The DUF2190 family protein poses a mixed chemical problem. The site on it that concerns us centers on a helix lined with greasy side chains, but positive charges crowd around that helix and the edge of a strand runs beside it. A binder has to cover the oily surface, answer the charges and line up with the strand, all at once. How can a protein of 65 residues do that?

Target sequence: MKSSSAPAWGTLKPCPRRSANLAKRNPIITPTIRKELFIMIFRETAVAQGISGEDLREKEGCFLVRNDSAELVCSTATTDKPVGAVHIGADKGSSTTYLKPGFSGIVAVKLGSAPGTVKEGTDLVLMGDGRVKALPTAAGTYMVVATAAETGEGDQLVKAVLRHPAPVTVAAGS
Starting design: DNLPKGYTVFDLEVKGDRAVMLIFFKKNDVYTVYLVDKNTFDVLEEEYADTLKEGFEIFDRFLAQ

On the target, Leu37, Phe38, Ile41 and Phe42 supply much of the greasy surface, Arg34, Lys35, Arg66 and Lys100 bring positive charge, and Ala48 to Ile51 form the strand edge. The starting binder meets them with four strands, the loops between them and one helix near its end. Every verdict on binding here comes from a computed prediction of the interface, and the structures are modelled too; nothing has been measured. Each variant carries two mutations and is compared with the current lead, which it replaces only if it is predicted to be better.

What happens if L3Y, in the binder's opening loop, is combined with F56K, in its helix? The predicted effect is negative. In the current lead, Leu3 nestles against the target's Glu36, Leu37 and Met40, while Phe56 covers Arg66 and Ala70. The model finds no placement it trusts for either new side chain. Lys56 would bring positive charge towards the target's Arg66, which may be part of the trouble, though the pair cannot be separated.

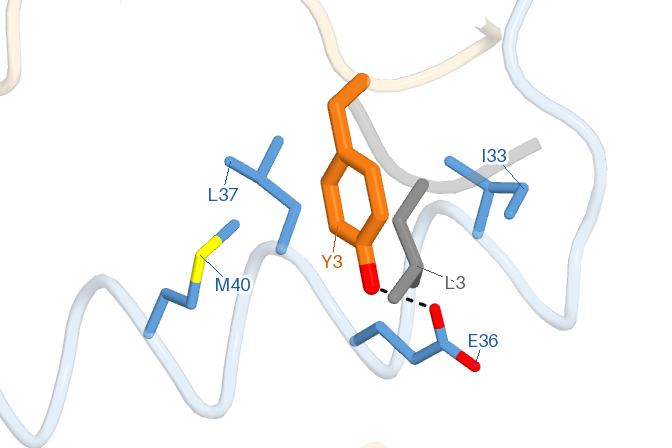
L3Y, with the old side chain in gray, the new one in orange and the target's Ile33, Glu36, Leu37 and Met40 in blue. Only one of the repeated predictions is pictured each time, with dashes for its possible hydrogen bonds; the text follows the consensus of the predictions, so the two can differ.

Now take F25A, in the second strand, and L52D, at the start of the helix. How does this variant compare? It is expected to reduce affinity. Phe25 rests on the target's Pro27 and Leu37, and Leu52 sits against Ile51 and Ala70. After the change, neither position has a reliable modelled contact. Both mutations take away greasy surface, one by shrinking the side chain and the other by charging it, and that is the likeliest reason.

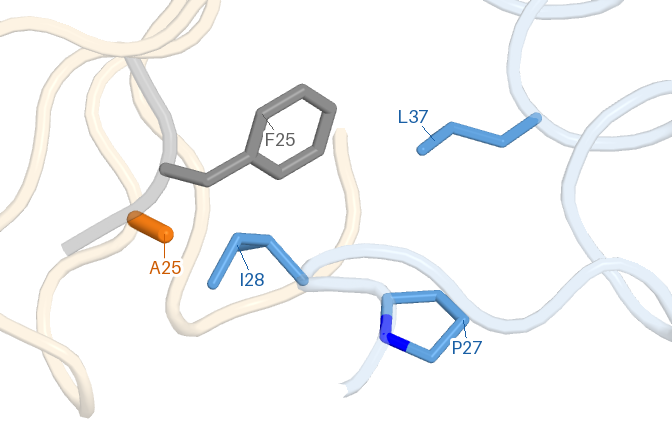
F25A beside the target's Pro27, Ile28 and Leu37.

Would Y34N, in the third strand, together with K53R, in the helix, do better? No: a negative effect is predicted. Tyr34 lies across the target's Arg34 and Phe38, whereas Lys53 only grazes Asp68, Ser69 and Ala70. The variant's pose is too uncertain to show what replaces these contacts. Asn has no aromatic ring to lay on Phe38, so Y34N looks the more costly change, but that is an inference.

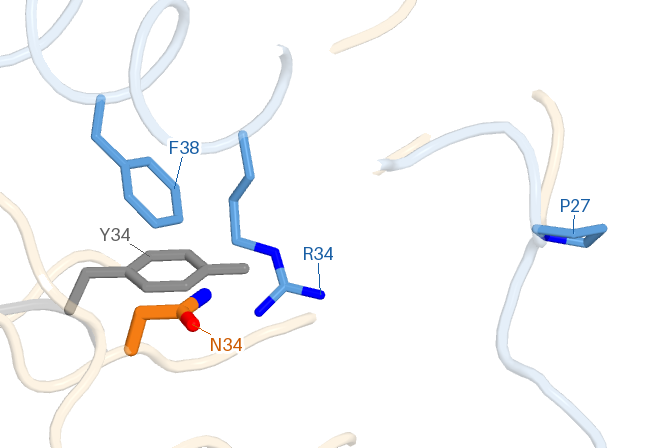
Y34N beside the target's Pro27, Arg34 and Phe38.

The first strand runs along the target's strand edge. What do F10E and E13Q do there? Together they are expected to reduce affinity. Phe10 covers the target's Gln49 and Gly50, and its backbone hydrogen-bonds to Tyr98; Glu13 forms a salt bridge with Lys100. No dependable placement emerges for the new residues. Gln is neutral, so it cannot keep that salt bridge, and this may account for some of the loss.

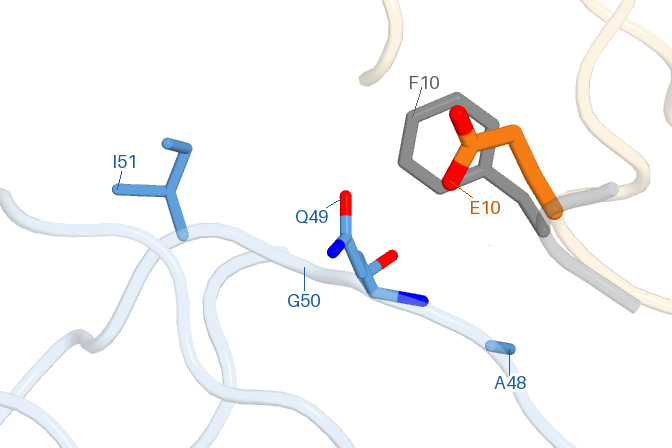
F10E beside the target's Ala48, Gln49, Gly50 and Ile51.

Next come D11F, also in the first strand, and Y34L, in the third. Is greasier better? Not by this prediction, which is again negative. Asp11 forms salt bridges with the target's Arg66 and Lys100, and Tyr34 covers Arg34 and Phe38. The model cannot place either replacement with confidence. Phe has no charge to offer two positive partners, which probably hurts, although the share due to Y34L remains unknown.

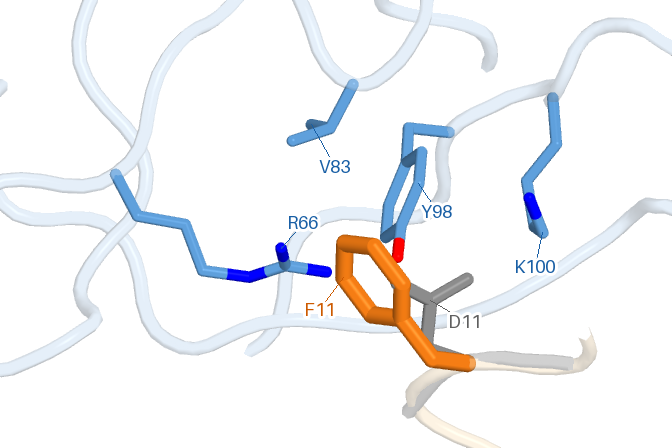
D11F, laid onto the earlier design's pose, with the target's Arg66, Val83, Tyr98 and Lys100.

Back in the opening loop, what follows from N2F and T8P? Here the predicted effect is positive, and the variant becomes the current lead, so both mutations are carried forward. Asn2 touched the target's Ile33; Phe2 reaches Glu44, Val47 and Phe103 instead. Thr8 rested on Gln49, which Pro8 merely skims. The binder shifts as a whole: Leu3 gains Val47 and Ala48, Pro4 gains Met40, and Tyr7, Leu12 and Val14 each give up a contact. A large aromatic side chain suits greasy neighbors such as Val47 and Phe103, a plausible reason for the gain, though T8P may contribute.

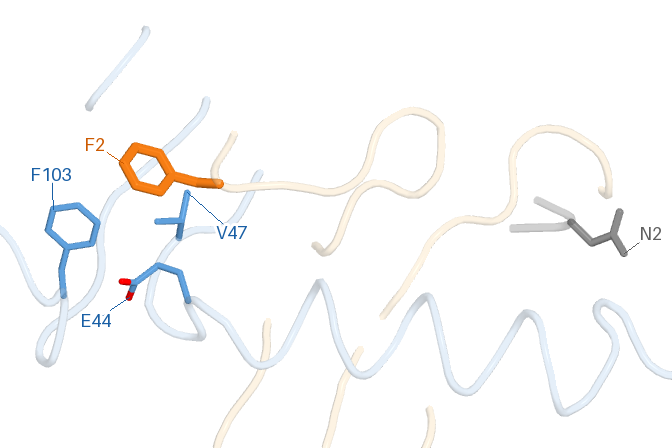
N2F, with the old binder laid onto the new pose, beside the target's Glu44, Val47 and Phe103.

With Phe2 and Pro8 in place, how do I23V, in the second strand, and F56Q, in the helix, fare? Much worse: a strongly negative effect is predicted. Ile23 has only light contact with the target's Leu37, Phe38 and Ile41, while Phe56 still covers Arg66 and Ala70. The new arrangement cannot be modelled reliably. Val is a modest trim of Ile, so swapping an aromatic ring for polar Gln seems the likelier cause.

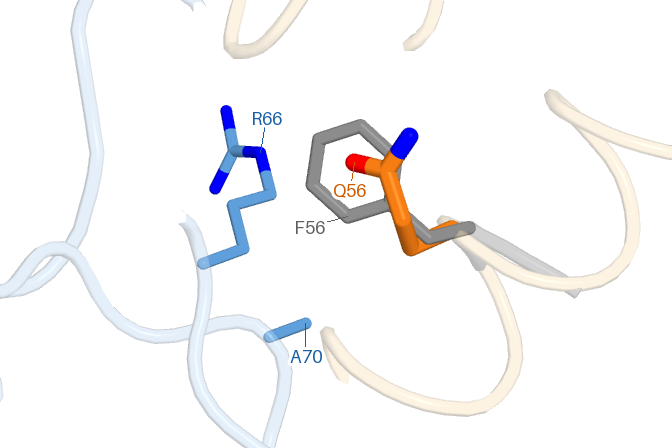
F56Q beside the target's Arg66 and Ala70.

What if Pro8 goes back to Thr, as P8T, while L12T alters the first strand? This variant is expected to reduce affinity. Thr8 settles on the target's Gln49 again. Thr12 keeps what Leu12 had, namely contact with Phe42 and Thr45 and a backbone hydrogen bond to Lys100. Leu3 gains Leu37 and Met21 gains Ile41, but Phe2 loses Glu44, Val47 and Phe103. That last loss fits the result, though which mutation causes it is unclear.

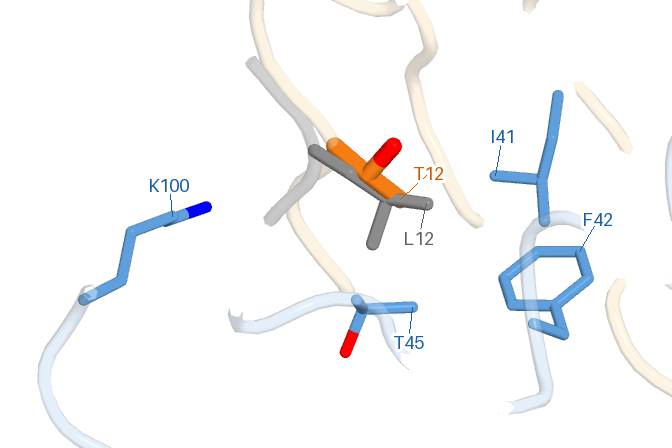
L12T beside the target's Ile41, Phe42, Thr45 and Lys100.

Suppose instead that position 2 is reversed, with F2N, and the helix receives F56R. Where does that lead? To a large predicted loss of affinity. Phe2 gives up its place on the target's Glu44, Val47 and Phe103, and Phe56 its place on Arg66 and Ala70, with nothing trustworthy modelled in return. Arg56 would put a positive charge near the target's own Arg66, a probable source of repulsion.

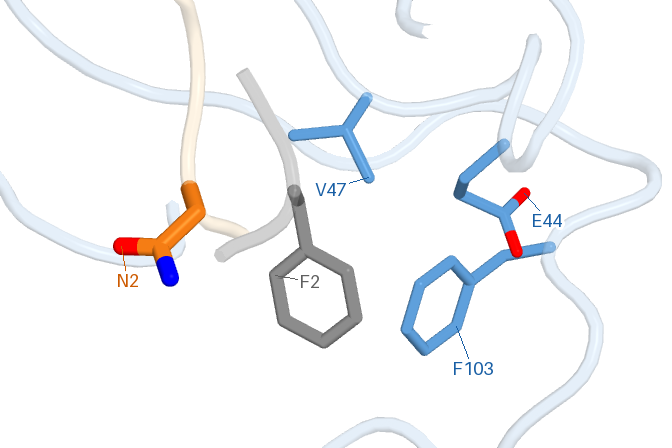
F2N, laid onto the earlier design's pose, with the target's Glu44, Val47 and Phe103.

Consider F41E, in the loop after the third strand, and Y48P, in the fourth strand. Could an acid pay off near so much positive charge? The prediction says no, and by a wide margin. Phe41 touches the target's Lys35, Phe38, Ile39 and Phe42; Tyr48 touches Ala20, Ala23, Lys24 and Ile28. Neither new side chain gets a confident position. Glu might have attracted Lys35, but the other three neighbors are greasy, which may matter more.

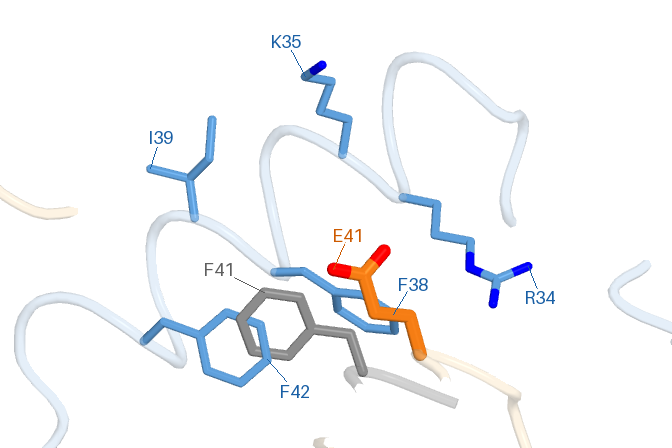
F41E beside the target's Arg34, Lys35, Phe38, Ile39 and Phe42.

How does the current lead respond to E13Q and Y34W together? The predicted effect is negative. Gln13 barely reaches the target's Lys100, where Glu13 formed a salt bridge. Trp34 leaves Arg34 and Phe38 for Ile29 and Leu37, the pose shifts, and contacts are lost between Phe2 and Glu44 and between Phe25 and Leu37. Losing the charge pair is a likely cost, while the bulkier Trp, although aromatic, does not take over Tyr34's contacts.

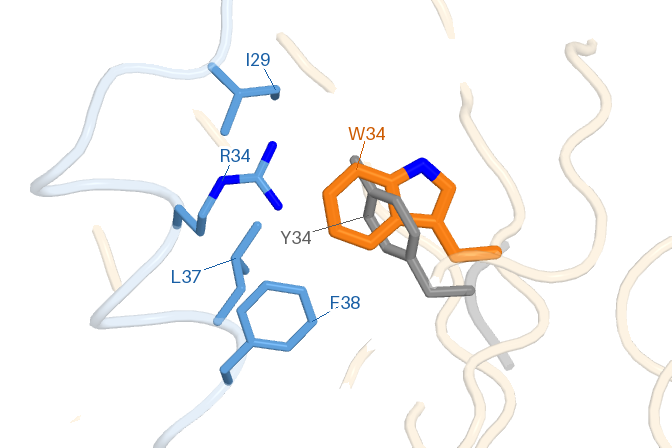
Y34W beside the target's Ile29, Arg34, Leu37 and Phe38.

What about the opposite charge at position 41, as F41K, joined by K53P in the helix? This variant is expected to reduce affinity greatly. Phe41's contacts with the target's Lys35, Phe38, Ile39 and Phe42 are no longer modelled with any confidence, nor are Lys53's faint ones with Asp68, Ser69 and Ala70. Lys at 41 is charged and faces another Lys, a poor match. Pro is also known for disrupting helices, so K53P may share the blame.

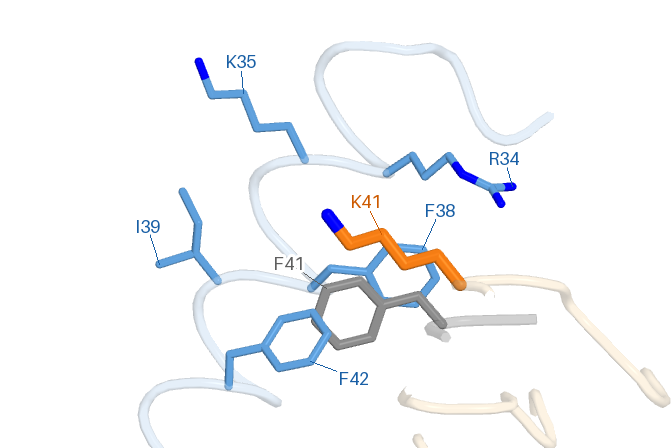
F41K beside the target's Arg34, Lys35, Phe38, Ile39 and Phe42.

L3Y and F10E have each appeared before with other partners. What do they do as a pair in the current lead? They bring a strongly negative predicted effect. Leu3 now sits on the target's Val47, Ala48 and Gln49, and Phe10 on Gln49, Gly50 and Ile51, with its backbone hydrogen-bonded to Tyr98. The model commits to no position for the new side chains. Replacing Phe with charged Glu probably forfeits greasy contact, but the role of L3Y is not isolated.

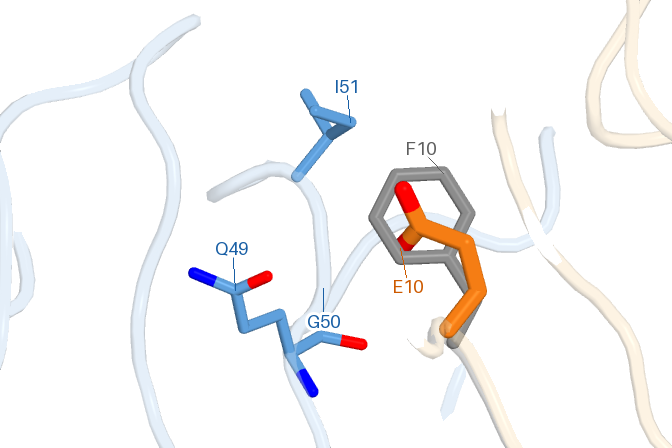
F10E, laid onto the earlier design's pose, with the target's Gln49, Gly50 and Ile51.

Can D29A and Y34M, both in the third strand, improve matters? They are expected to reduce affinity by a large amount. Asp29 had only a slight contact with the target's Ser19, and Ala29 has none. Met34 stays on Phe38 but lets go of Arg34, while Phe25 loses Leu37. Met is greasy but lacks Tyr's ring and hydroxyl, which may explain part of the drop. These few lost contacts hardly account for its size.

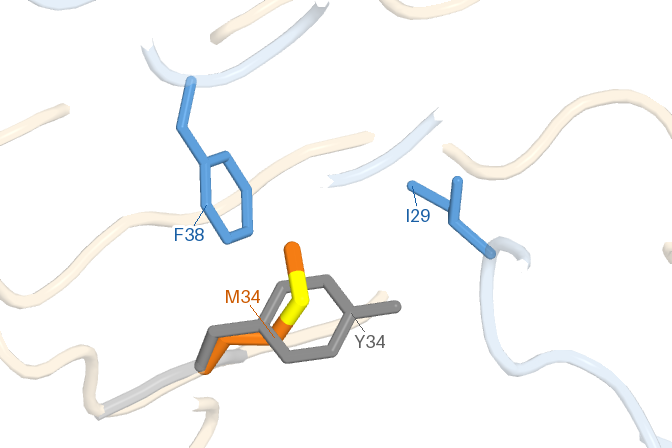
Y34M, with the old binder laid onto the new pose, beside the target's Ile29 and Phe38.

In the helix, what do G55A and F56Y bring? A strongly positive effect is predicted, and this variant becomes the current lead, adding both mutations to Phe2 and Pro8. Position 55 touches nothing on the target before or after. Tyr56 keeps Phe56's contacts with Arg66 and Ala70. The pose shifts: the backbones of Tyr7 and Pro8 gain hydrogen bonds to Gln49 and Ser95, and Val9 gains Ile51, while Leu3 loses Ala48 and Gln49 and Pro4 loses Leu37. Tyr keeps the ring and adds a polar hydroxyl, which may suit a patch shared by Arg and Ala. The contribution of G55A cannot be told apart.

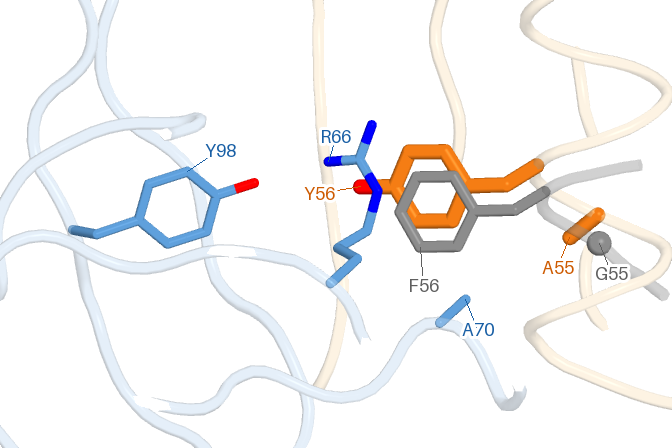
F56Y and G55A beside the target's Arg66, Ala70 and Tyr98.

Does it matter if N28E goes into the loop before the third strand and T32V into the strand itself? Hardly: the predicted effect is neutral, and the current lead stays. Asn28 only brushed the target's Lys24, Arg25, Asn26 and Pro27, and Glu28 holds no lasting contact; position 32 has none either way. Leu3 gains Ala48 and Gln49 and Pro4 gains Glu36, while Tyr7 loses Leu37 and Phe10 loses Ala48 and Gln49. These gains and losses may roughly cancel.

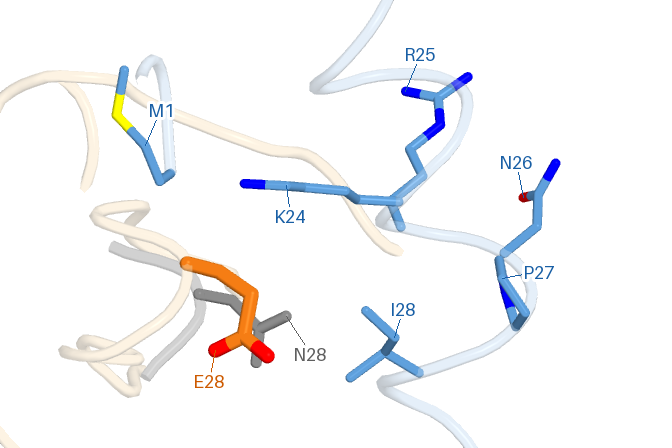
N28E beside the target's Met1, Lys24, Arg25, Asn26, Pro27 and Ile28.

Finally, what comes of F41L, a greasy replacement in the loop, with Y56R in the helix? The variant is expected to reduce affinity greatly. Leu41 keeps the target's Lys35, Ile39 and Phe42 but loses Phe38. Arg56 still lies on Arg66 and Ala70, now with like charges close together, and that repulsion is a probable cost. Val9 and Phe10 gain some contacts along the strand edge, while Leu3 loses Val47 and Pro8 loses its backbone hydrogen bond to Ser95.

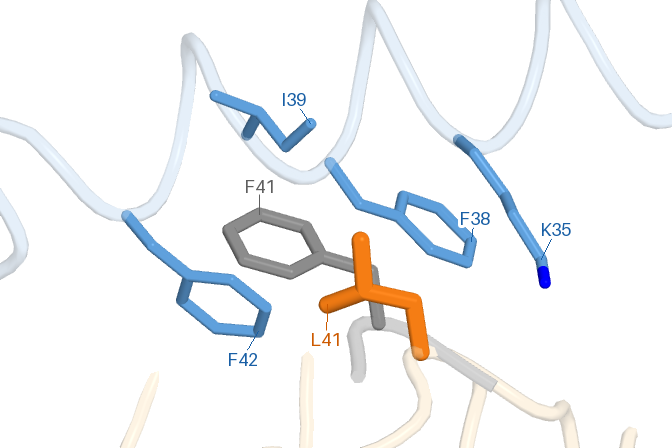
F41L beside the target's Lys35, Phe38, Ile39 and Phe42.

The best design overall is therefore the starting binder with N2F, T8P, G55A and F56Y, and it is predicted to bind far better than the start.

Final design: DFLPKGYPVFDLEVKGDRAVMLIFFKKNDVYTVYLVDKNTFDVLEEEYADTLKEAYEIFDRFLAQ

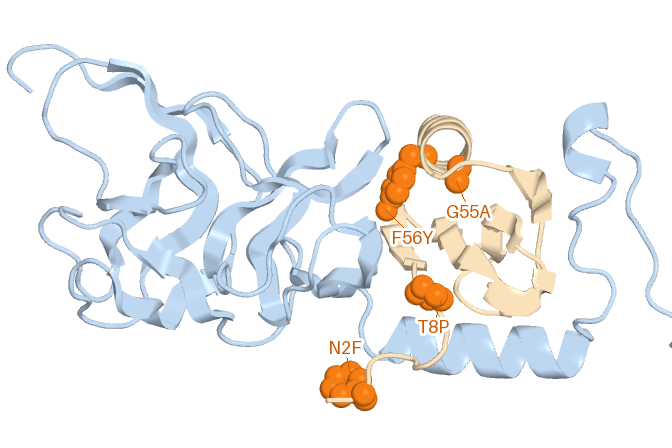
The whole final complex, with the target in pale blue, the binder in pale orange and the side chains that differ from the start as orange spheres.

So what does this target want from a binder? Above all, the predictions favor greasy and aromatic cover for its central helix. Phe41 lies over the target's Lys35, Phe38, Ile39 and Phe42, and variants with Glu, Lys or Leu there all fare much worse, always alongside another mutation. Tyr34, against Arg34 and Phe38, looks similarly hard to replace: Asn, Leu, Trp and Met all appear in weaker variants. Phe25 and Leu52 also seem best left large and greasy, on the evidence of one shared variant.

Along the strand edge, the predictions favor keeping Phe10, and they favor Phe over Asn at position 2, although no variant tests either alone. Beside Arg66 and Ala70, position 56 calls for an aromatic side chain. Tyr appears in the best design, while Lys, Gln and Arg all appear in weaker variants, so a positive charge facing Arg66 is best avoided.

The target's positive charges want acids in the right places. Asp11 meets Arg66 and Lys100, Glu13 meets Lys100, and Glu46 and Glu47 meet Arg34 and Arg17, though those last two were never varied. An acid is no cure-all, since Glu does poorly at positions 10 and 41, where the neighbors are mostly uncharged. The loop at position 28 seems tolerant, and effort there is predicted to matter little. Match each side chain to its own neighbors, and keep the greasy core covered first.